Reshaping a minibinder against a DUF4878 protein

The starting design is a helical minibinder of 67 residues that lays its third helix against a DUF4878 domain-containing protein from unclassified Spirochaetota. All structures here are computed, so every effect on binding is a prediction, not a measurement.

Target: MKKIPVMMIACLLGVWQGCSDKPRHSGGFGGVFERLSRAQGLTEKRAYFTSDTVSAIDHAVSQGAVSERDKLSVLPRFDEKTKWEQVLMKVDGERGMIRIRYTDHPVENMIGLAMDFRMKKEKGTWKIDLADEIRTALQLRRNRSAAEYIQRVKKRY

Starting binder: MEEDIEKLLELIEKALENPEGAKEAADEVKELFKKTKISPLVLQILRSFFANEDNPVVKFFRKFFNR

Co-folded model of the target and the binder:
Amino acid sequence: MKKIPVMMIACLLGVWQGCSDKPRHSGGFGGVFERLSRAQGLTEKRAYFTSDTVSAIDHAVSQGAVSERDKLSVLPRFDEKTKWEQVLMKVDGERGMIRIRYTDHPVENMIGLAMDFRMKKEKGTWKIDLADEIRTALQLRRNRSAAEYIQRVKKRY
Amino acid sequence: MEEDIEKLLELIEKALENPEGAKEAADEVKELFKKTKISPLVLQILRSFFANEDNPVVKFFRKFFNR
Repeated sequence: MKKIPVMMIACLLGVWQGCSDKPRHSGGFGGVFERLSRAQGLTEKRAYFTSDTVSAIDHAVSQGAVSERDKLSVLPRFDEKTKWEQVLMKVDGERGMIRIRYTDHPVENMIGLAMDFRMKKEKGTWKIDLADEIRTALQLRRNRSAAEYIQRVKKRY
Repeated sequence: MEEDIEKLLELIEKALENPEGAKEAADEVKELFKKTKISPLVLQILRSFFANEDNPVVKFFRKFFNR
């Protein structure tokens, strides 16, 4: 439970390689999420996402999937009430990936949940790219007839 | 992807038929995320798209991701 030595040694080596020693891109991908967690509201949070992500959110609004007022609810939660750790990071040119695991969250089910985030450099700044996930969710919403169909079938049984 | 979503919905529906099943369903959903190509991000976004829906599946996802 408090077995720190082995994990701390691996973390120090990994953090040193991934976070502390690489100032080449504004402090690495973890820094993007740290700054995002301090941003207030959609206006400030938008700066940390790709333009394609913002466009995908706007498209979701135009399709009626979410209201203009509630656009922020589409974004994953990173704020003062969440804690998380970088599990791994990969960089390939102007694209990358970071796996994040929540270590504290107001919702117990989120604790321990690992999520992979695509990263893309835009105009010299690393941004979070959720466009594919948003478009996938939009397609699944269009296909929510399958969920409604399942409900109708179960109602008959 | 859609097949995995359907399996997820069946799992949740089965869990909601049994009062004890809600916790087991949440644990199985976490395991499903590990074993499939379903990103938790897709499901979390999908929950926001169904925020005004009043069915048990949406209610479960609402509690799973936000409450």

Along helix 3, binder Pro40 and Leu41 meet a target strand around Met115, while binder Val42, Ile45 and Leu46 follow the target helix around Ala137. Binder Phe49 sits among target Ala60, Ala65, Val66, Ala137, Leu138 and Arg141. On the flanks, binder helix 1 reaches target Leu140, and helix 4 meets target Asn109 and Met110. All replacements are in the binder.

1. Q: What does p.Glu2Leu do in helix 1? A: It brings a predicted gain and becomes the current lead. Glutamate has no consistent partner, whereas leucine lies against target Thr136, Gln139 and Leu140, plausibly burying more nonpolar surface. Binder Glu6 also gains contact with target Leu140 and a hydrogen bond to target Asn143.

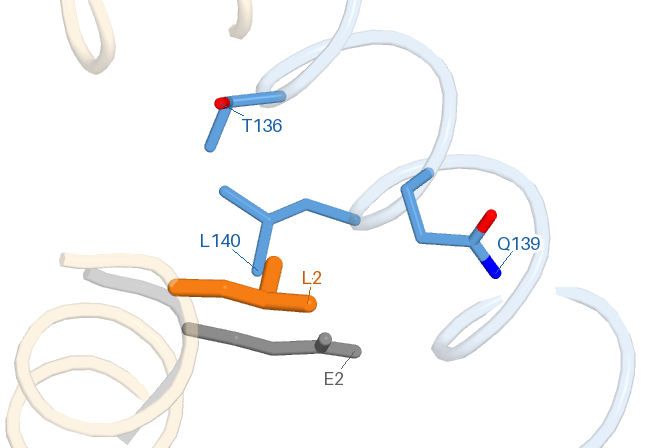
The p.Glu2Leu site, with the old binder overlaid on the new pose, shows the old side chain in gray, the new in orange, and target Thr136, Gln139 and Leu140 in blue. Each close-up shows one of several predicted models, with close polar atoms joined by dashes; the discussion ignores those that don't recur across predictions.

2. Q: How does p.Phe65Ile fare in helix 4? A: It ranks lower than the current lead. Phenylalanine rests against target Met110, while isoleucine only grazes target Met110 and Val107. The binder moves and loses contacts with target Leu113 and Leu140, suggesting that the ring helps seat it.

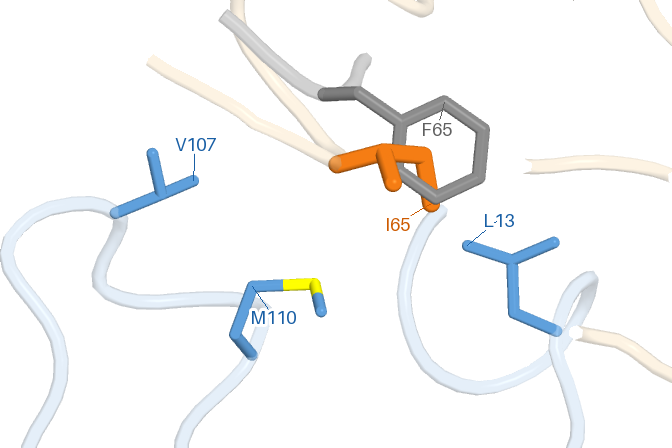
The p.Phe65Ile site is shown with target Leu13, Val107 and Met110.

3. Q: What follows from p.Pro40Trp in helix 3 with p.Phe64Leu in helix 4? A: Predicted binding is weaker. Position 40 trades target Met115 for Val15 and Leu113. Position 64 keeps its backbone hydrogen bond to target Asn109 but loses the packing there. The binder repositions, shedding helix 1 contacts, and neither replacement can be blamed alone.

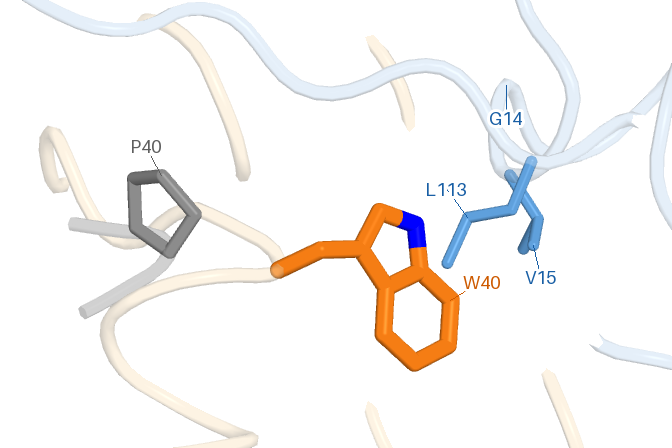
An overlay on the new pose shows p.Pro40Trp with target Gly14, Val15 and Leu113.

4. Q: What about p.Glu6Phe in helix 1? A: The predicted effect is negative. The ring touches target Asn143 but cannot reproduce glutamate's hydrogen bond, and contact with target Leu140 disappears. Binder Glu13 also loses its salt bridge to target Arg144, so this edge may depend on polar pairing.

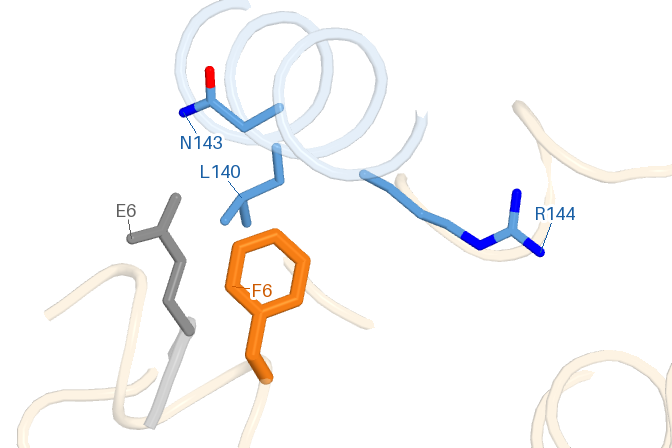
Target Leu140, Asn143 and Arg144 appear beside p.Glu6Phe.

5. Q: How does p.Glu6Ala combine with p.Phe49Leu in helix 3? A: The result is a large predicted loss. In the current lead, binder Glu6 hydrogen-bonds to target Asn143 and binder Phe49 fills a mostly nonpolar pocket. The variant cannot be placed reliably, so its contacts are unknown, and either smaller side chain could contribute.

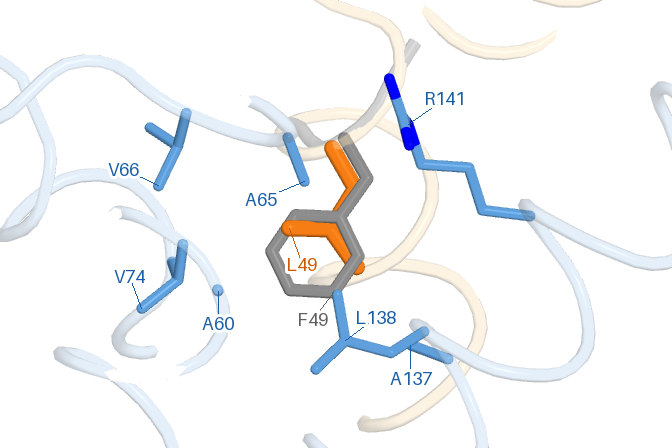
The p.Phe49Leu site appears with target Ala60, Ala65, Val66, Val74, Ala137, Leu138 and Arg141.

6. Q: What happens with p.Ile5Leu in helix 1 and p.Phe50Asp just beyond helix 3? A: The pair is predicted to be harmful. Position 5 moves from target Leu140 to Tyr149. Position 50 gives up packing against target Arg141 and Arg144 for a backbone hydrogen bond with target Ala65. The altered pose also takes binder Leu2 and Glu6 off target Leu140, and the new contacts apparently do not compensate.

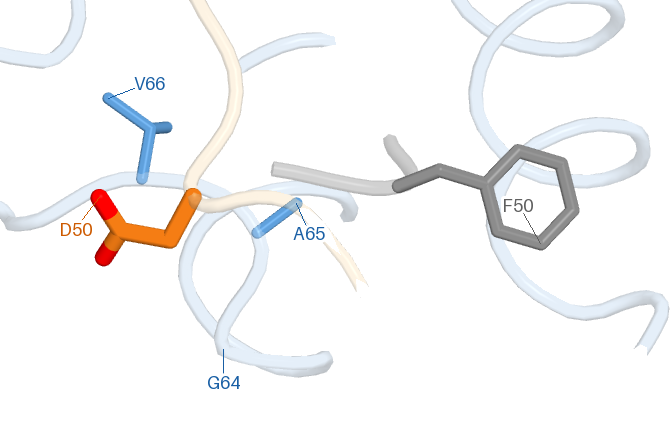
An overlay on the new pose shows p.Phe50Asp with target Gly64, Ala65 and Val66.

7. Q: What does p.Phe49Ala do by itself? A: It ranks far lower, with no dependable placement on the target. A methyl group cannot span the pocket from target Ala65 and Val66 to Ile134 and Leu138, so the buried ring probably serves as an anchor.

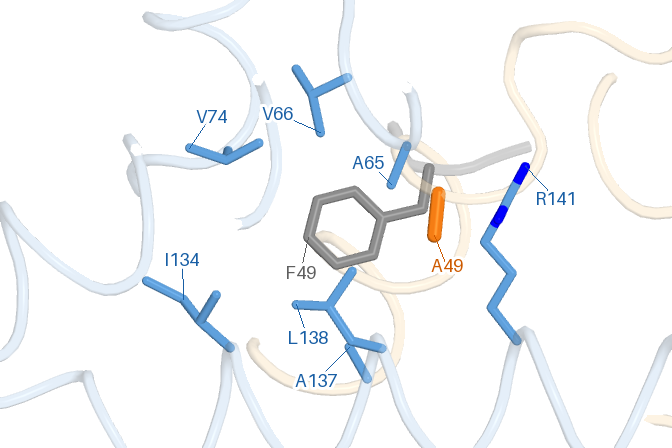
The p.Phe49Ala site appears with target Ala65, Val66, Val74, Ile134, Ala137, Leu138 and Arg141.

8. Q: How does p.Ile38Ser fare at the start of helix 3? A: Predicted binding is much stronger, making this the current lead. Isoleucine has no lasting target contact, and serine merely brushes target Glu133. Next door, however, binder Lys37 now meets target Ala114 and Asp116, pairing its backbone with that of Asp116. A small polar residue may let the adjoining loop settle against the target strand.

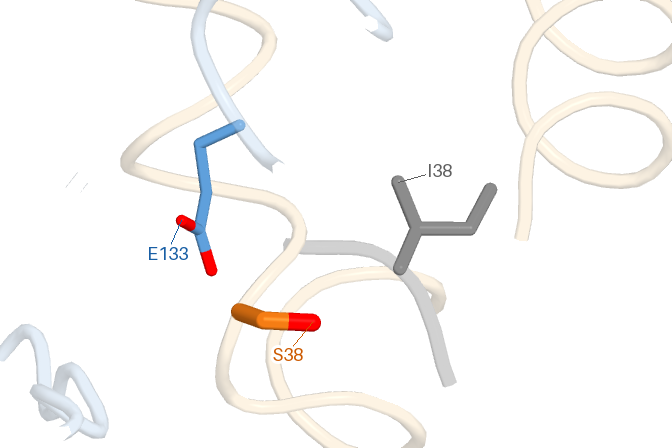
An overlay on the new pose shows p.Ile38Ser with target Glu133.

9. Q: What comes of p.Leu41Asn with p.Ile45Val, both in helix 3? A: Together they are predicted to be harmless, and the current lead stays. Asparagine gives up target Pro76 and Met115 but reaches target Leu130 and hydrogen-bonds to the backbone of target Asp116. Valine retains target Ile134 and Ala137 while losing Val74 and Glu133. New polar bonding may offset the lost contacts.

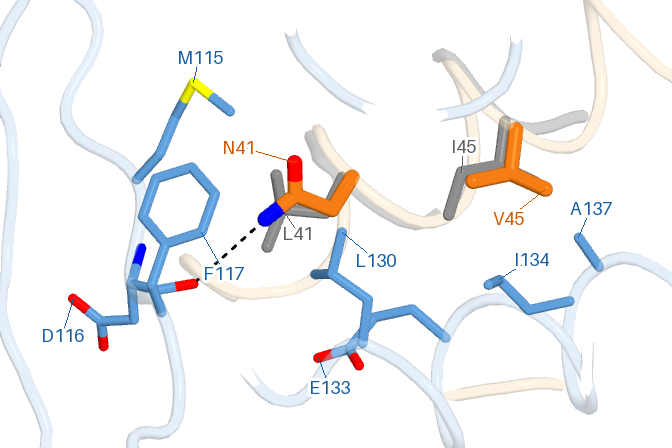
Both p.Leu41Asn and p.Ile45Val appear with target Met115, Asp116, Phe117, Leu130, Glu133, Ile134 and Ala137.

10. Q: What about p.Lys37Pro in the loop before helix 3, with p.Gln44Ser within that helix? A: This is a predicted loss. Proline preserves the backbone bond to target Asp116 and exchanges target Ala114 for Arg99. Serine, shorter than glutamine, no longer reaches target Met110. Their separate contributions are unresolved.

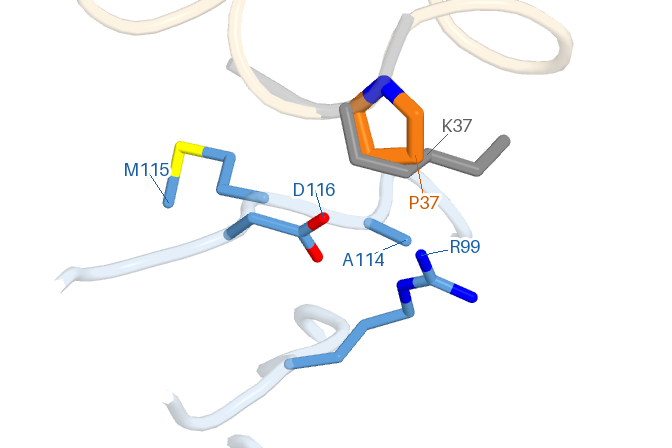
The p.Lys37Pro site is shown with target Arg99, Ala114, Met115 and Asp116.

11. Q: And p.Lys37Pro with p.Leu41Asn? A: Predicted binding is about unchanged, and neither is kept. Proline holds target Asp116 but loses Ala114 and Met115. Asparagine keeps target Phe117 and adds Leu130, dropping leucine's other partners. Binder Ser48 loses its hydrogen bonding to target Ser73. The contacts do not explain why these losses are tolerated.

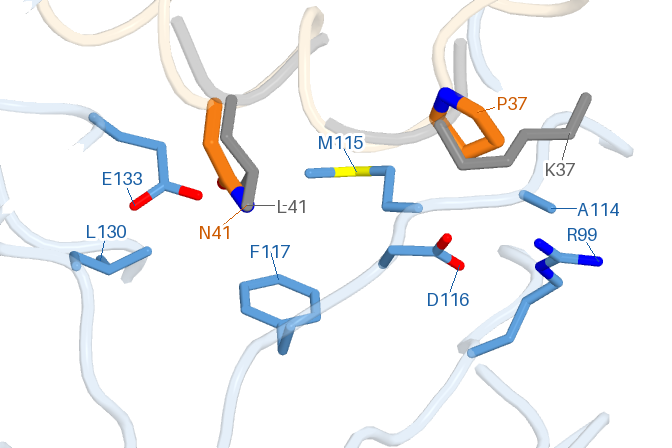
Both p.Leu41Asn and p.Lys37Pro appear with target Arg99, Ala114, Met115, Asp116, Phe117, Leu130 and Glu133.

12. Q: What does p.Lys37Leu do in the same loop? A: Its predicted effect is strongly negative. Lysine lies along target Ala114, Met115 and Asp116, whereas the variant has no trustworthy bound arrangement. A branched, uncharged side chain may suit this strand and its aspartate less well than flexible, positive lysine.

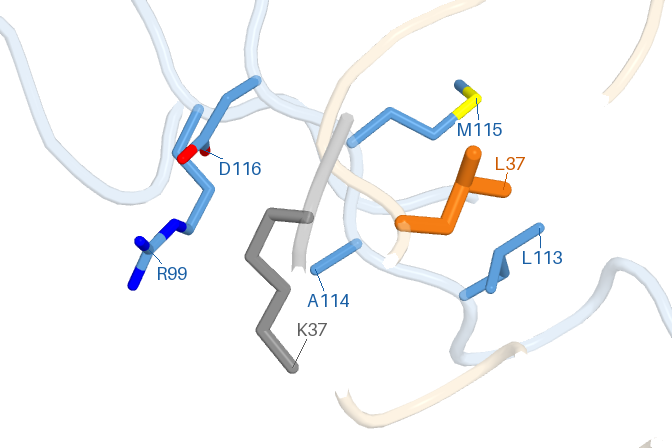
The p.Lys37Leu variant is overlaid on the earlier pose beside target Arg99, Leu113, Ala114, Met115 and Asp116.

13. Q: How does p.Arg67Gly fare at the binder's C terminus? A: It ranks higher and becomes the current lead. Both residues only skim target Val107, leaving no local explanation. Elsewhere, binder Arg47 gains a hydrogen bond to the backbone of target Ser73, and binder Phe49 picks up target Ile134, so the benefit may be indirect.

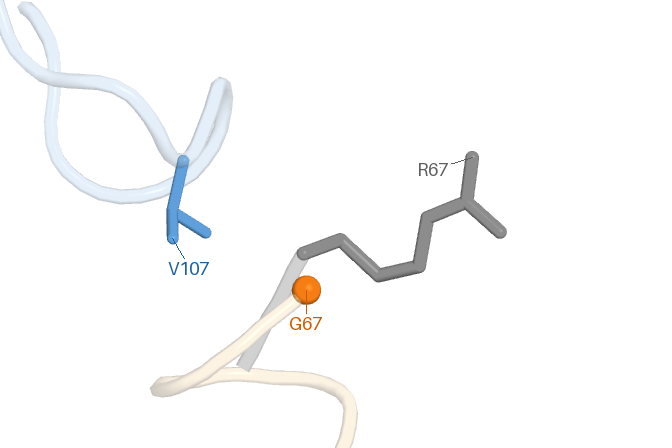
Target Val107 appears beside p.Arg67Gly.

14. Q: What does p.Lys37Pro do alone? A: Predicted binding is much weaker. Proline keeps lysine's contacts with target Ala114 and Asp116, backbone bond included, and adds target Arg99 and Met115, while binder Glu13 loses its salt bridge to target Arg144. That hardly explains so large a drop. Since proline is tolerated in trial 11, its effect seems to depend on the rest of the sequence.

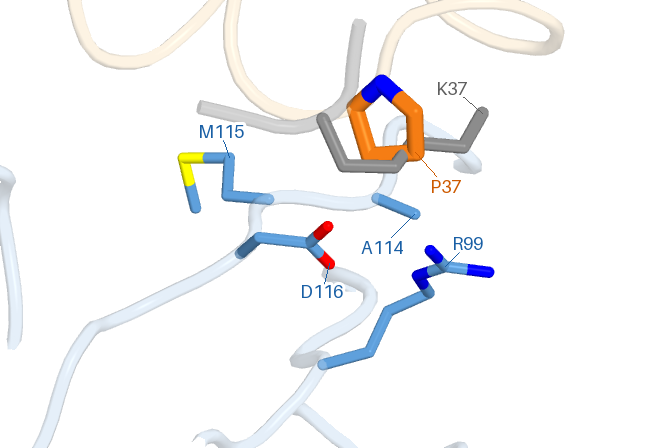
Target Arg99, Ala114, Met115 and Asp116 appear beside p.Lys37Pro.

15. Q: What follows from p.Pro40Ile early in helix 3? A: It is predicted to be harmful. Both residues touch target Leu113 and Met115, but binder Leu41 loses target Pro76, and binder Phe49 loses target Ile134 and a backbone hydrogen bond to target Arg141. Proline's rigidity may help align the helix.

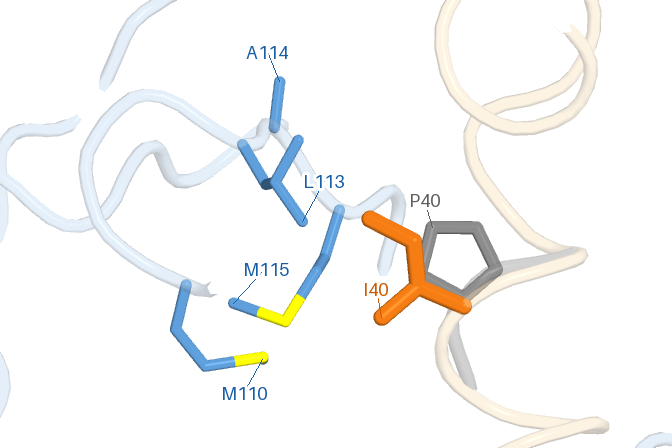
The p.Pro40Ile site is shown with target Met110, Leu113, Ala114 and Met115.

16. Q: How does p.Leu2Val in helix 1 combine with p.Asn55Glu in the loop after helix 3? A: The predicted effect is positive, and both enter the current lead. Valine keeps target Leu140 but releases Gln139. Position 55 exchanges a hydrogen bond to target Glu148 for a salt bridge with target Arg144. That attraction may outweigh repulsion from nearby target Glu148, although neither replacement is tested alone.

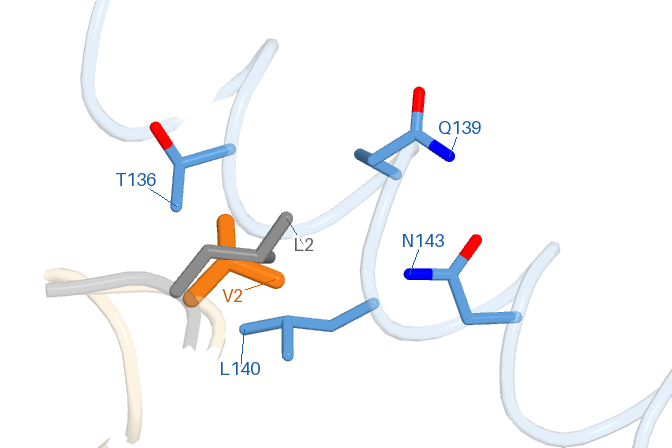
The p.Leu2Val site appears with target Thr136, Gln139, Leu140 and Asn143.

17. Q: What does p.Phe50Tyr do in that loop? A: It ranks about level with the current lead and is not kept. Either ring rests against target Arg144, and the added hydroxyl appears to find no partner on the target.

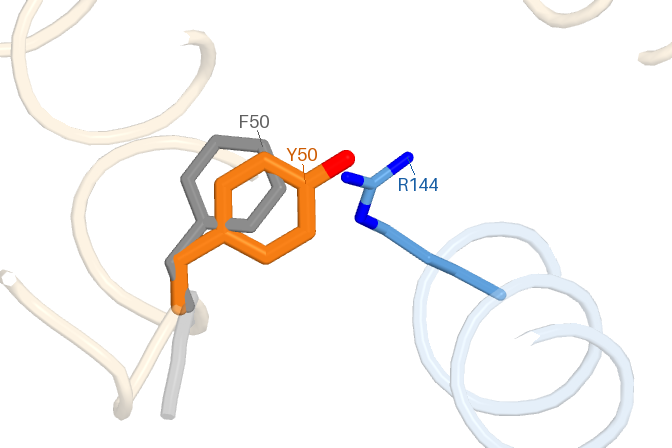
Target Arg144 appears beside p.Phe50Tyr.

The best design overall comes from trial 16 and ranks far higher than the start. Relative to that start, it carries p.Glu2Val, p.Ile38Ser, p.Asn55Glu and p.Arg67Gly.

Final binder: MVEDIEKLLELIEKALENPEGAKEAADEVKELFKKTKSSPLVLQILRSFFANEDEPVVKFFRKFFNG

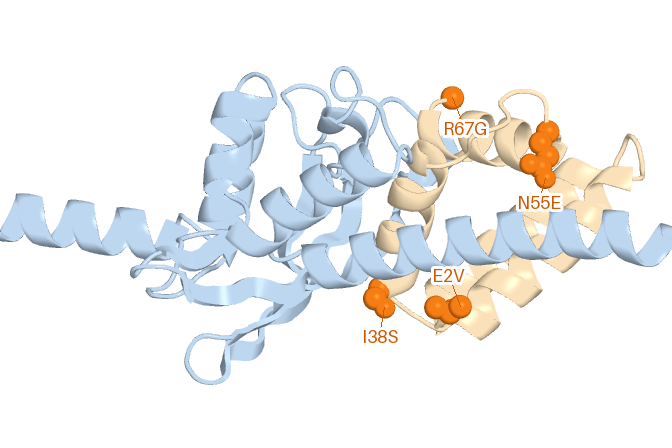
The final complex shows the target in pale blue and the binder in pale orange, with side chains that differ from the start as orange spheres.

For this target, the predictions favor a mostly nonpolar face on binder helix 3, with Pro40 near its start, Val42, Ile45 and Leu46 along it, and the Phe49 ring in the target's pocket. Binder positions 41 and 45 show some latitude in combination. Beside the target strand, they favor small, polar Ser38 and flexible Lys37, whose backbone pairs with target Asp116.

Around that core, the favored binder has an aliphatic residue at position 2 for target Leu140, Glu6 for target Asn143, and Glu13, Glu55 and an aromatic residue at position 50 for target Arg144. It keeps Phe65 against target Met110 and ends in glycine. The predictions argue most strongly against shrinking binder Phe49 or swapping Lys37 alone for leucine or proline, and they also disfavor phenylalanine at binder position 6 and isoleucine at 40 or 65.